Biochemist: The target is a DUF3969 domain-containing protein from Psychrobacter: MNSNDMIVSTFLIGIIRLLRLGEISIDQAHFLIFCPGALSRIEENNDLKGLAPIITQALELEDILSILGIEKYQQELTQLEQILVKRLTFDGHEFL

The starting nanobody, numbered sequentially along its chain, is: EVQLVESGGGLVQAGGSLRLSCVASGITIESNFMAWYRQPPGNERDWVATILGSSTTYADSVKGRFTVSRDNAKNTLYLQMNSLEPEDTATYYCWDFVNDIWGQGTLVTVSS

Predicted structure:
Amino acid sequence: MNSNDMIVSTFLIGIIRLLRLGEISIDQAHFLIFCPGALSRIEENNDLKGLAPIITQALELEDILSILGIEKYQQELTQLEQILVKRLTFDGHEFL
Amino acid sequence: EVQLVESGGGLVQAGGSLRLSCVASGITIESNFMAWYRQPPGNERDWVATILGSSTTYADSVKGRFTVSRDNAKNTLYLQMNSLEPEDTATYYCWDFVNDIWGQGTLVTVSS
Repeated sequence: MNSNDMIVSTFLIGIIRLLRLGEISIDQAHFLIFCPGALSRIEENNDLKGLAPIITQALELEDILSILGIEKYQQELTQLEQILVKRLTFDGHEFL
Repeated sequence: EVQLVESGGGLVQAGGSLRLSCVASGITIESNFMAWYRQPPGNERDWVATILGSSTTYADSVKGRFTVSRDNAKNTLYLQMNSLEPEDTATYYCWDFVNDIWGQGTLVTVSS
């Protein structure tokens, strides 16, 4: 895993946590990162394309909320956060 | 050692069905983020479906025809493929998001 992947992974964890807390809306998250445009940019970047499936899964969040309700939405957010954290490693990672 | 092994591929006529299996060892697939990809002959590897917990997502080209599931007791991921078309001919791979590990692939050939 490269440092760009770790930076974007950390950003995604932050967005998901803010969604879980109700501090941002799903519309705001769509504007920022959970959109087809961001997915395309991630898919085209060799450093980031491993994250594309997370973005693809997150594109379903609004439908999960509106169709399946708040409880399923919160469960999905929790699962996404947990899997991103599990994937993220600190071995060999250095910002400075 | 983490290992993924696909099986269940073969030759099938258009309109037919197949179920692919991906047996995991060295990891527990329960609640993991896993995916199926496919590589048509002479083409790039394409995303097919993703599973996280009980949540599934599918490529538009397979939606309604393919179903991903898992059996946690057998540590096995499945891809049920129905209403197969010649365009579904490919080597199918399972993938583990956390470890970035691929299986060896299983060939599916759909004849017209």

Where do they meet?

Structural biologist: Every structure and outcome here is computed, not measured. The site is mostly helical. Binder F33, L52, W95, F97 and V98 cover a largely nonpolar patch around target P53, I54, L80 and I83. Binder S55 and T57, in CDR2, meet a polar edge formed by target Q57, E60 and E76.

Biochemist: How does F33Y/T50H/T57N fare?

Structural biologist: It is a large predicted loss. Originally, binder F33 rests on target P53, I54 and I83, binder T50 grazes the surface, and binder T57 hydrogen-bonds to target Q57. The variant cannot be placed reliably, and no single swap can be blamed.

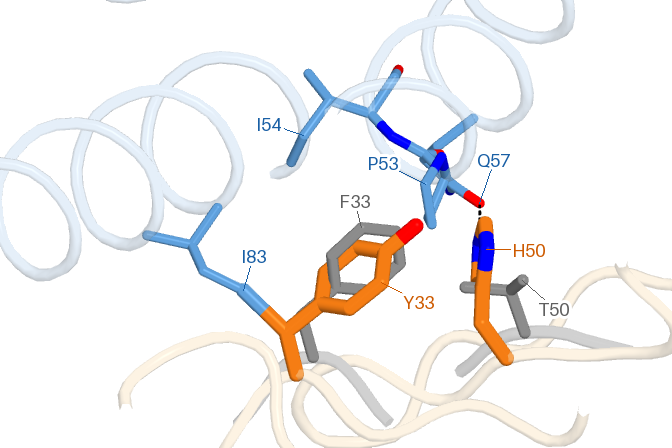
F33Y/T50H near target P53, I54, Q57 and I83, with old side chains gray, new ones orange and target residues blue. Dashes in these pictures mark polar contacts in a single prediction; the discussion ignores those that don't recur across predictions.

Biochemist: What about N99R, in CDR3?

Structural biologist: Predicted binding is stronger, making this the incumbent, the design that subsequent swaps build on. Asparagine has no lasting contact, whereas arginine lies against target F90, in a loop. Its long, cationic side chain plausibly suits that aromatic ring.

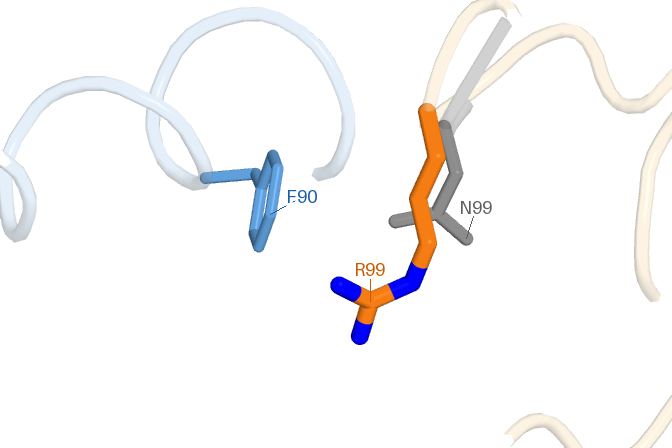
N99R beside target F90.

Biochemist: And N32T, in CDR1?

Structural biologist: It is a predicted gain and carries forward. Threonine gives up asparagine's hydrogen bond to target K86 and only brushes target I83. However, the binder's S31 backbone now bonds to K86, and its T50 to target Q57, so the benefit may come from how the neighbors settle.

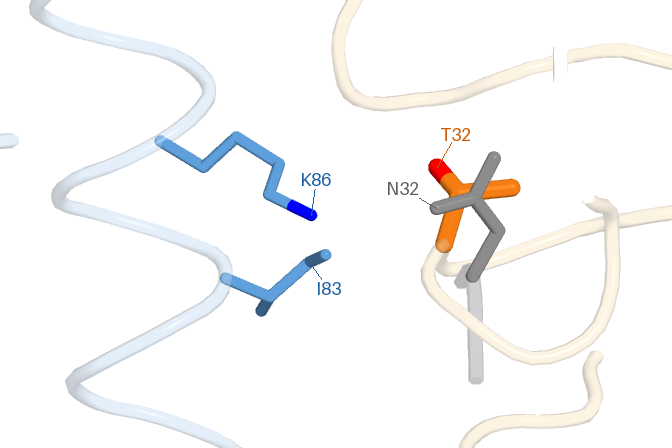
N32T near target I83 and K86.

Biochemist: What does T32F/V98S/R99Y do?

Structural biologist: It scores far below the incumbent, with no dependable placement. It replaces binder V98, which nestles against target I83, K86, R87 and F90, along with both newly adopted residues. Serine may cover that surface poorly, but the effects cannot be separated.

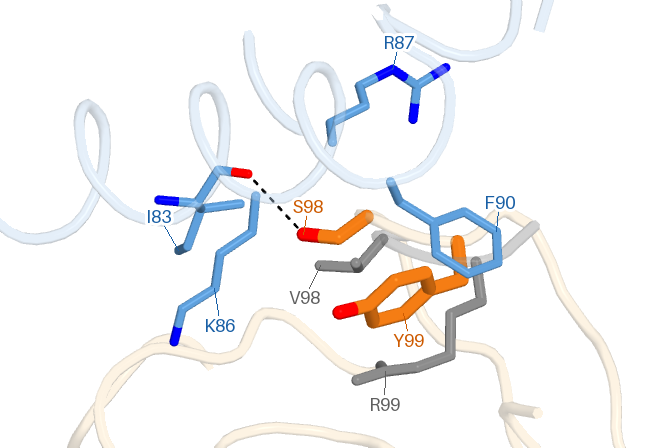
V98S/R99Y near target I83, K86, R87 and F90.

Biochemist: How about L52W, in CDR2?

Structural biologist: That is predicted to be very damaging. Leucine fits against target Q79, L80 and I83, while tryptophan yields no trustworthy complex. Its rigid double ring may not fit there.

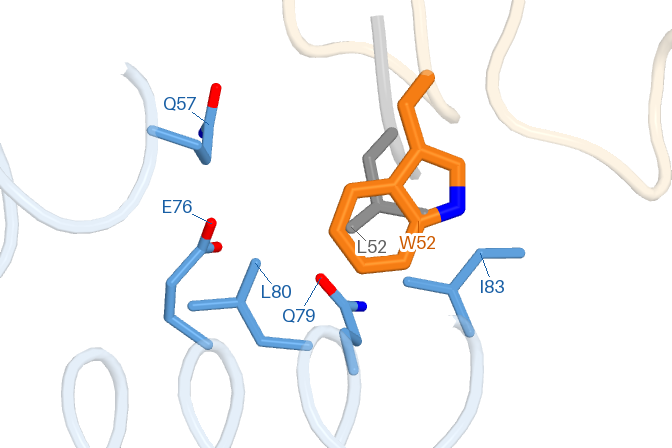
L52W near target Q79, L80 and I83.

Biochemist: And T32L?

Structural biologist: Predicted binding is much weaker. Threonine's light touch on target I83 disappears, as do the hydrogen bonds from binder S31 and T50 and the contact of binder L52 with I83. A residue that hardly meets the target may still position its neighbors.

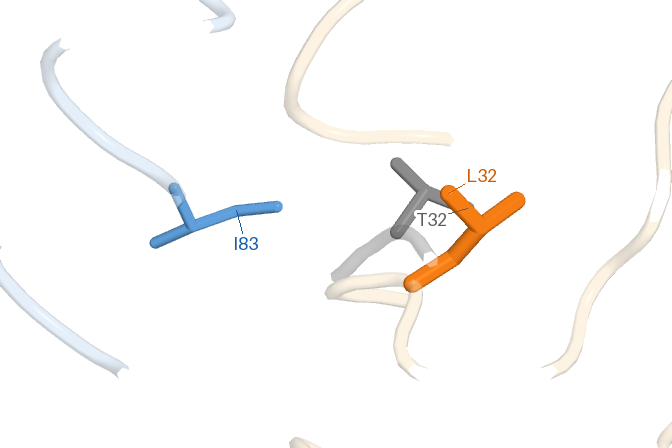
T32L near target I83.

Biochemist: What happens with L52N?

Structural biologist: It scores below the incumbent. Asparagine trades leucine's packing on target Q79, L80 and I83 for a hydrogen bond to target Q57, which loses its bond to binder T50. The polar contact apparently cannot repay the lost nonpolar cover.

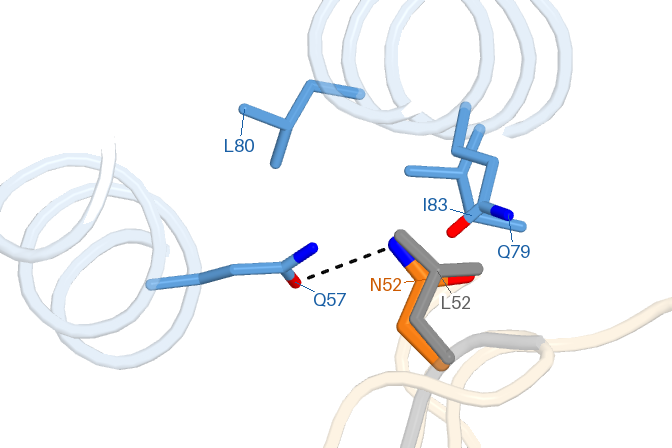
L52N near target Q57, Q79, L80 and I83.

Biochemist: And V98I, in CDR3?

Structural biologist: It is predicted to be harmful. Isoleucine keeps valine's partners and adds a backbone hydrogen bond to target H93, but binder S31 and T50 lose their bonds. The extra carbon may nudge the nanobody out of register.

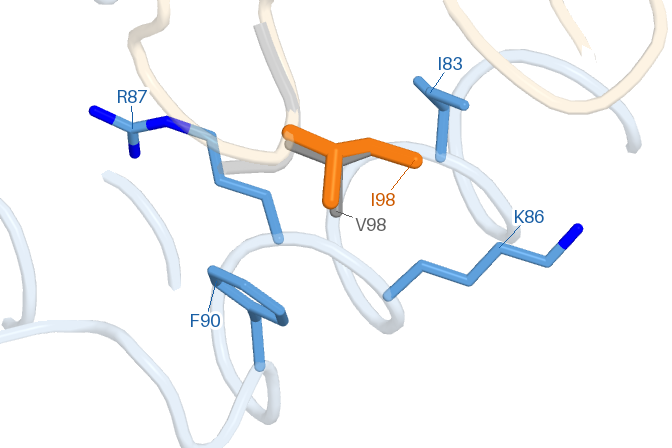
V98I near target I83, K86, R87 and F90.

Biochemist: How does F33W, in CDR1, compare?

Structural biologist: The predicted loss is large. Tryptophan retains phenylalanine's contacts and also reaches target Q57 and L80, but those residues lose their contacts with binder T50 and L52, respectively. The bigger ring seems to crowd out its neighbors.

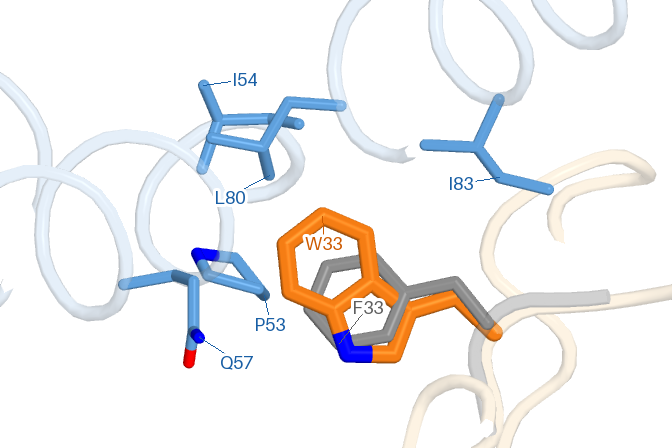
F33W near target P53, I54, Q57, L80 and I83.

Biochemist: What about G53P, in the binder's CDR2?

Structural biologist: Predicted binding is weaker. Proline presses on target Q79, which glycine only skims, and binder S54 and S55 gain hydrogen bonds. Yet binder T50 loses its bond to target Q57, binder T57 its packing there, and binder V98 its contact with target I83. A stiffer loop may shift the whole fit.

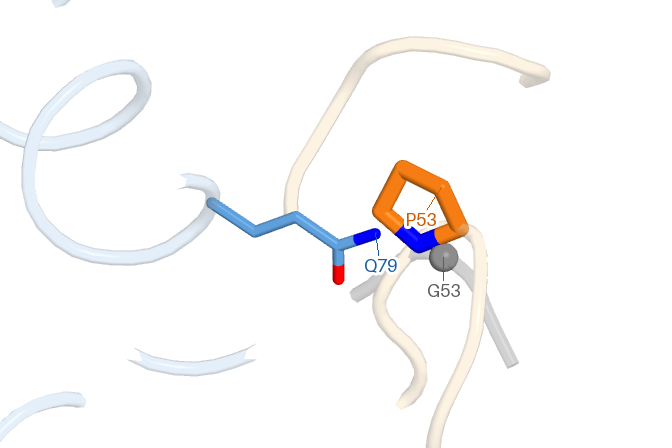
G53P beside target Q79.

Biochemist: And F33L/G53N/S55R?

Structural biologist: This variant is predicted to be advantageous and becomes the incumbent. Where serine only hydrogen-bonds to target E76, binder R55 forms salt bridges with target E60 and E76, bonds to the side chain and backbone of target Q57, and touches target I64. Binder N53 packs against target Q79 and hydrogen-bonds to it. The smaller binder L33 keeps only target P53, and binder L52 only target I83. Matching the acidic edge with a positive charge is a plausible reason, though no variant isolates it.

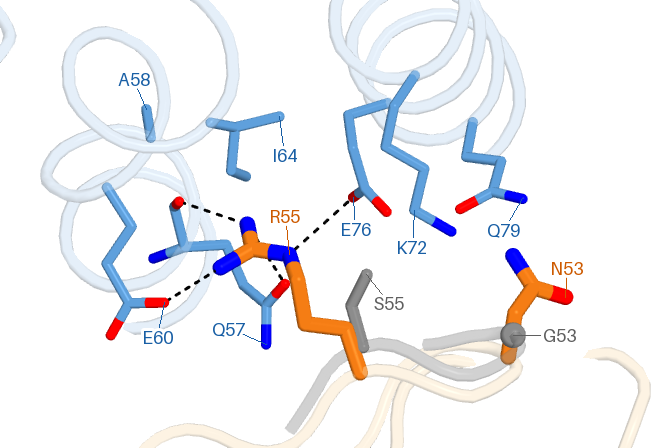
S55R/G53N near target Q57, E60, I64, E76 and Q79.

Biochemist: What does L33F/L52P/F97V give?

Structural biologist: A large predicted loss, with no reliable binding arrangement. In the incumbent, binder F97 contacts target L51, I54, I83 and R87, a span valine probably cannot cover. Proline could also distort CDR2, while the effect of restoring binder F33 is hidden among the others.

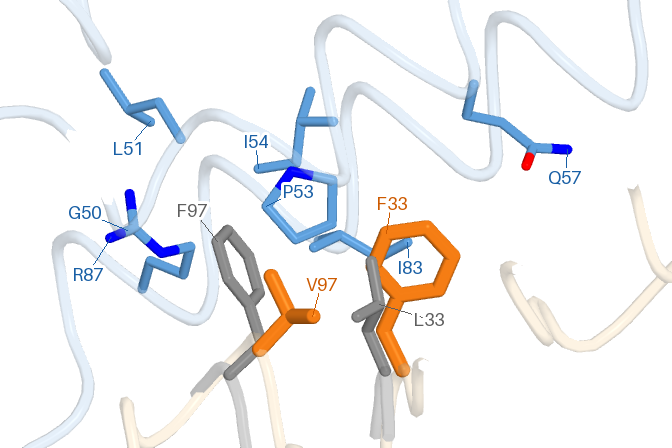
F97V/L33F near target L51, P53, I54, I83 and R87.

Biochemist: How about L33M/L52Y/T56L?

Structural biologist: It is predicted to be tolerated, scoring about level with the incumbent, which stays. Binder M33 adds target I54 and I83, and binder Y52 adds target Q79 and L80, with a hydrogen bond to the Q79 backbone. Binder position 56 remains marginal. The framework gains bonds to target K49, but binder N53 and V98 lose some packing, so the changes may cancel.

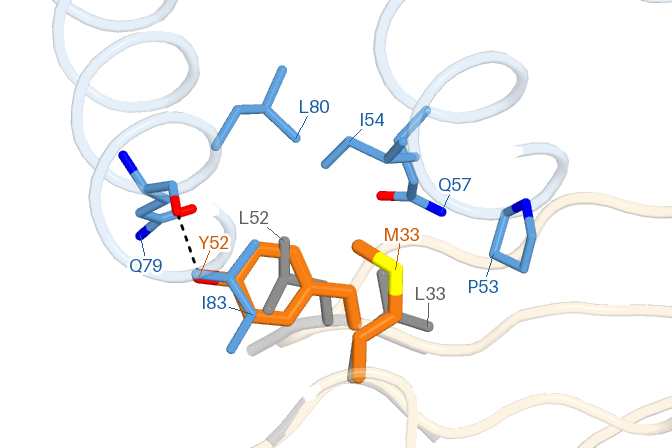
L52Y/L33M near target P53, I54, Q79, L80 and I83.

Biochemist: And L52Q/T57L/R99Y?

Structural biologist: It scores far below the incumbent. Binder Q52 gains hydrogen bonds to target Q57, E76 and Q79, binder L57 spreads onto target T56 and E60, and tyrosine replaces arginine against target F90. Meanwhile, binder R55 loses a bond to target Q57, and binder W47 and W95 lose packing. The new contacts may compete with existing ones, but the responsible swap is unclear.

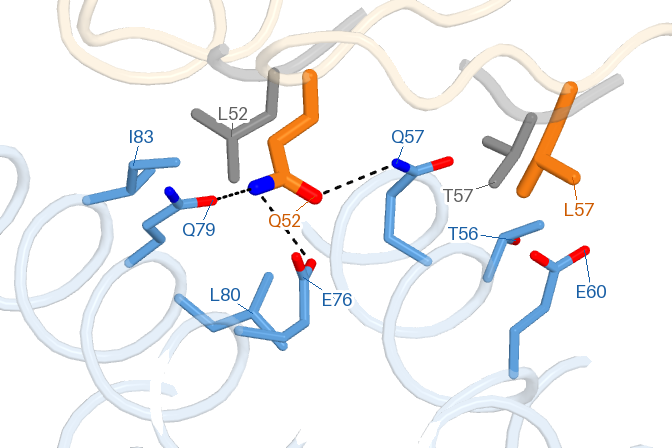
L52Q/T57L near target T56, Q57, E60, E76 and Q79.

Biochemist: What of S31N/N53V/F97I?

Structural biologist: It is predicted to be very harmful, and no convincing complex emerges. Valine cannot make asparagine's side-chain bond to target Q79, and isoleucine lacks the broad ring of binder F97. Binder S31 holds target K86 through its backbone, so that swap is harder to judge. Any of them could contribute.

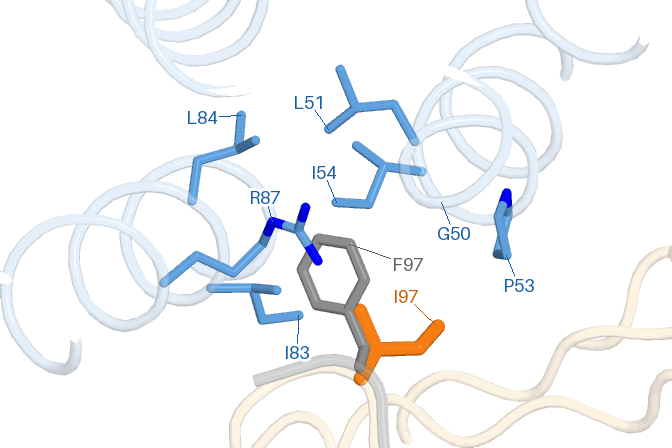
F97I near target L51, I54, I83 and R87.

Biochemist: And R99F?

Structural biologist: Predicted binding is much weaker. Phenylalanine still meets target F90, and binder L33 and F97 gain packing, although binder L52 leaves target I83. These contacts do not readily explain so large a drop; arginine's charge or reach may matter.

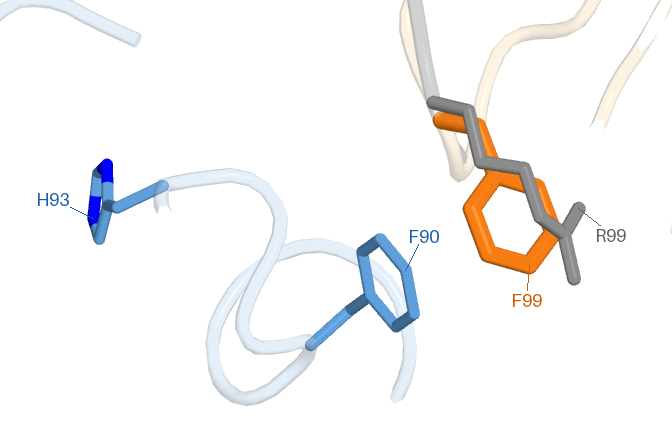
R99F near target F90 and H93.

Biochemist: Which design ranks highest overall?

Structural biologist: The one carrying N32T/F33L/G53N/S55R/N99R. It scores far above the start, with moderate confidence in its predicted interface. Its sequence is: EVQLVESGGGLVQAGGSLRLSCVASGITIESTLMAWYRQPPGNERDWVATILNSRTTYADSVKGRFTVSRDNAKNTLYLQMNSLEPEDTATYYCWDFVRDIWGQGTLVTVSS

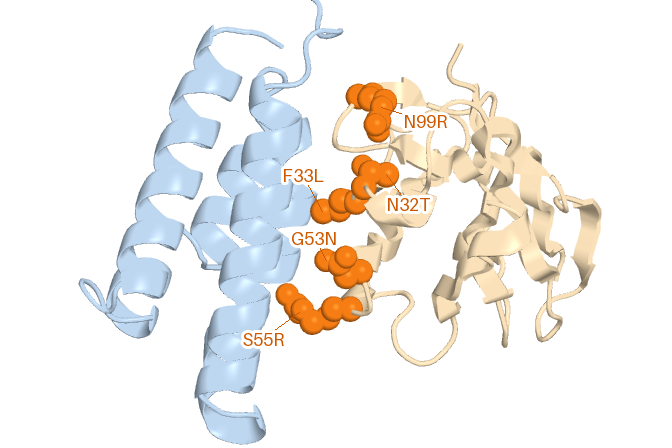
The whole final complex, with the target pale blue, the binder pale orange and side chains that differ from the start as orange spheres.

Biochemist: What does this target want from a binder?

Structural biologist: The predictions favor a nonpolar center, with binder L33, L52, W95, F97 and V98 covering the patch around target P53, I54 and I83. Methionine at 33 and tyrosine at 52 are tolerated in combination. Around that center, they favor threonine at binder 32 and arginine at 99, against target F90. As a set with L33, they also favor binder N53 on target Q79 and binder R55 between target E60 and E76.

On the binder, they argue against tryptophan at 33 or 52, leucine at 32, asparagine at 52, proline at 53, isoleucine at 98 and phenylalanine at 99. Shrinking F97 looks risky too, though that evidence comes only from combined swaps. Judge each added contact by what it costs the rest of the interface.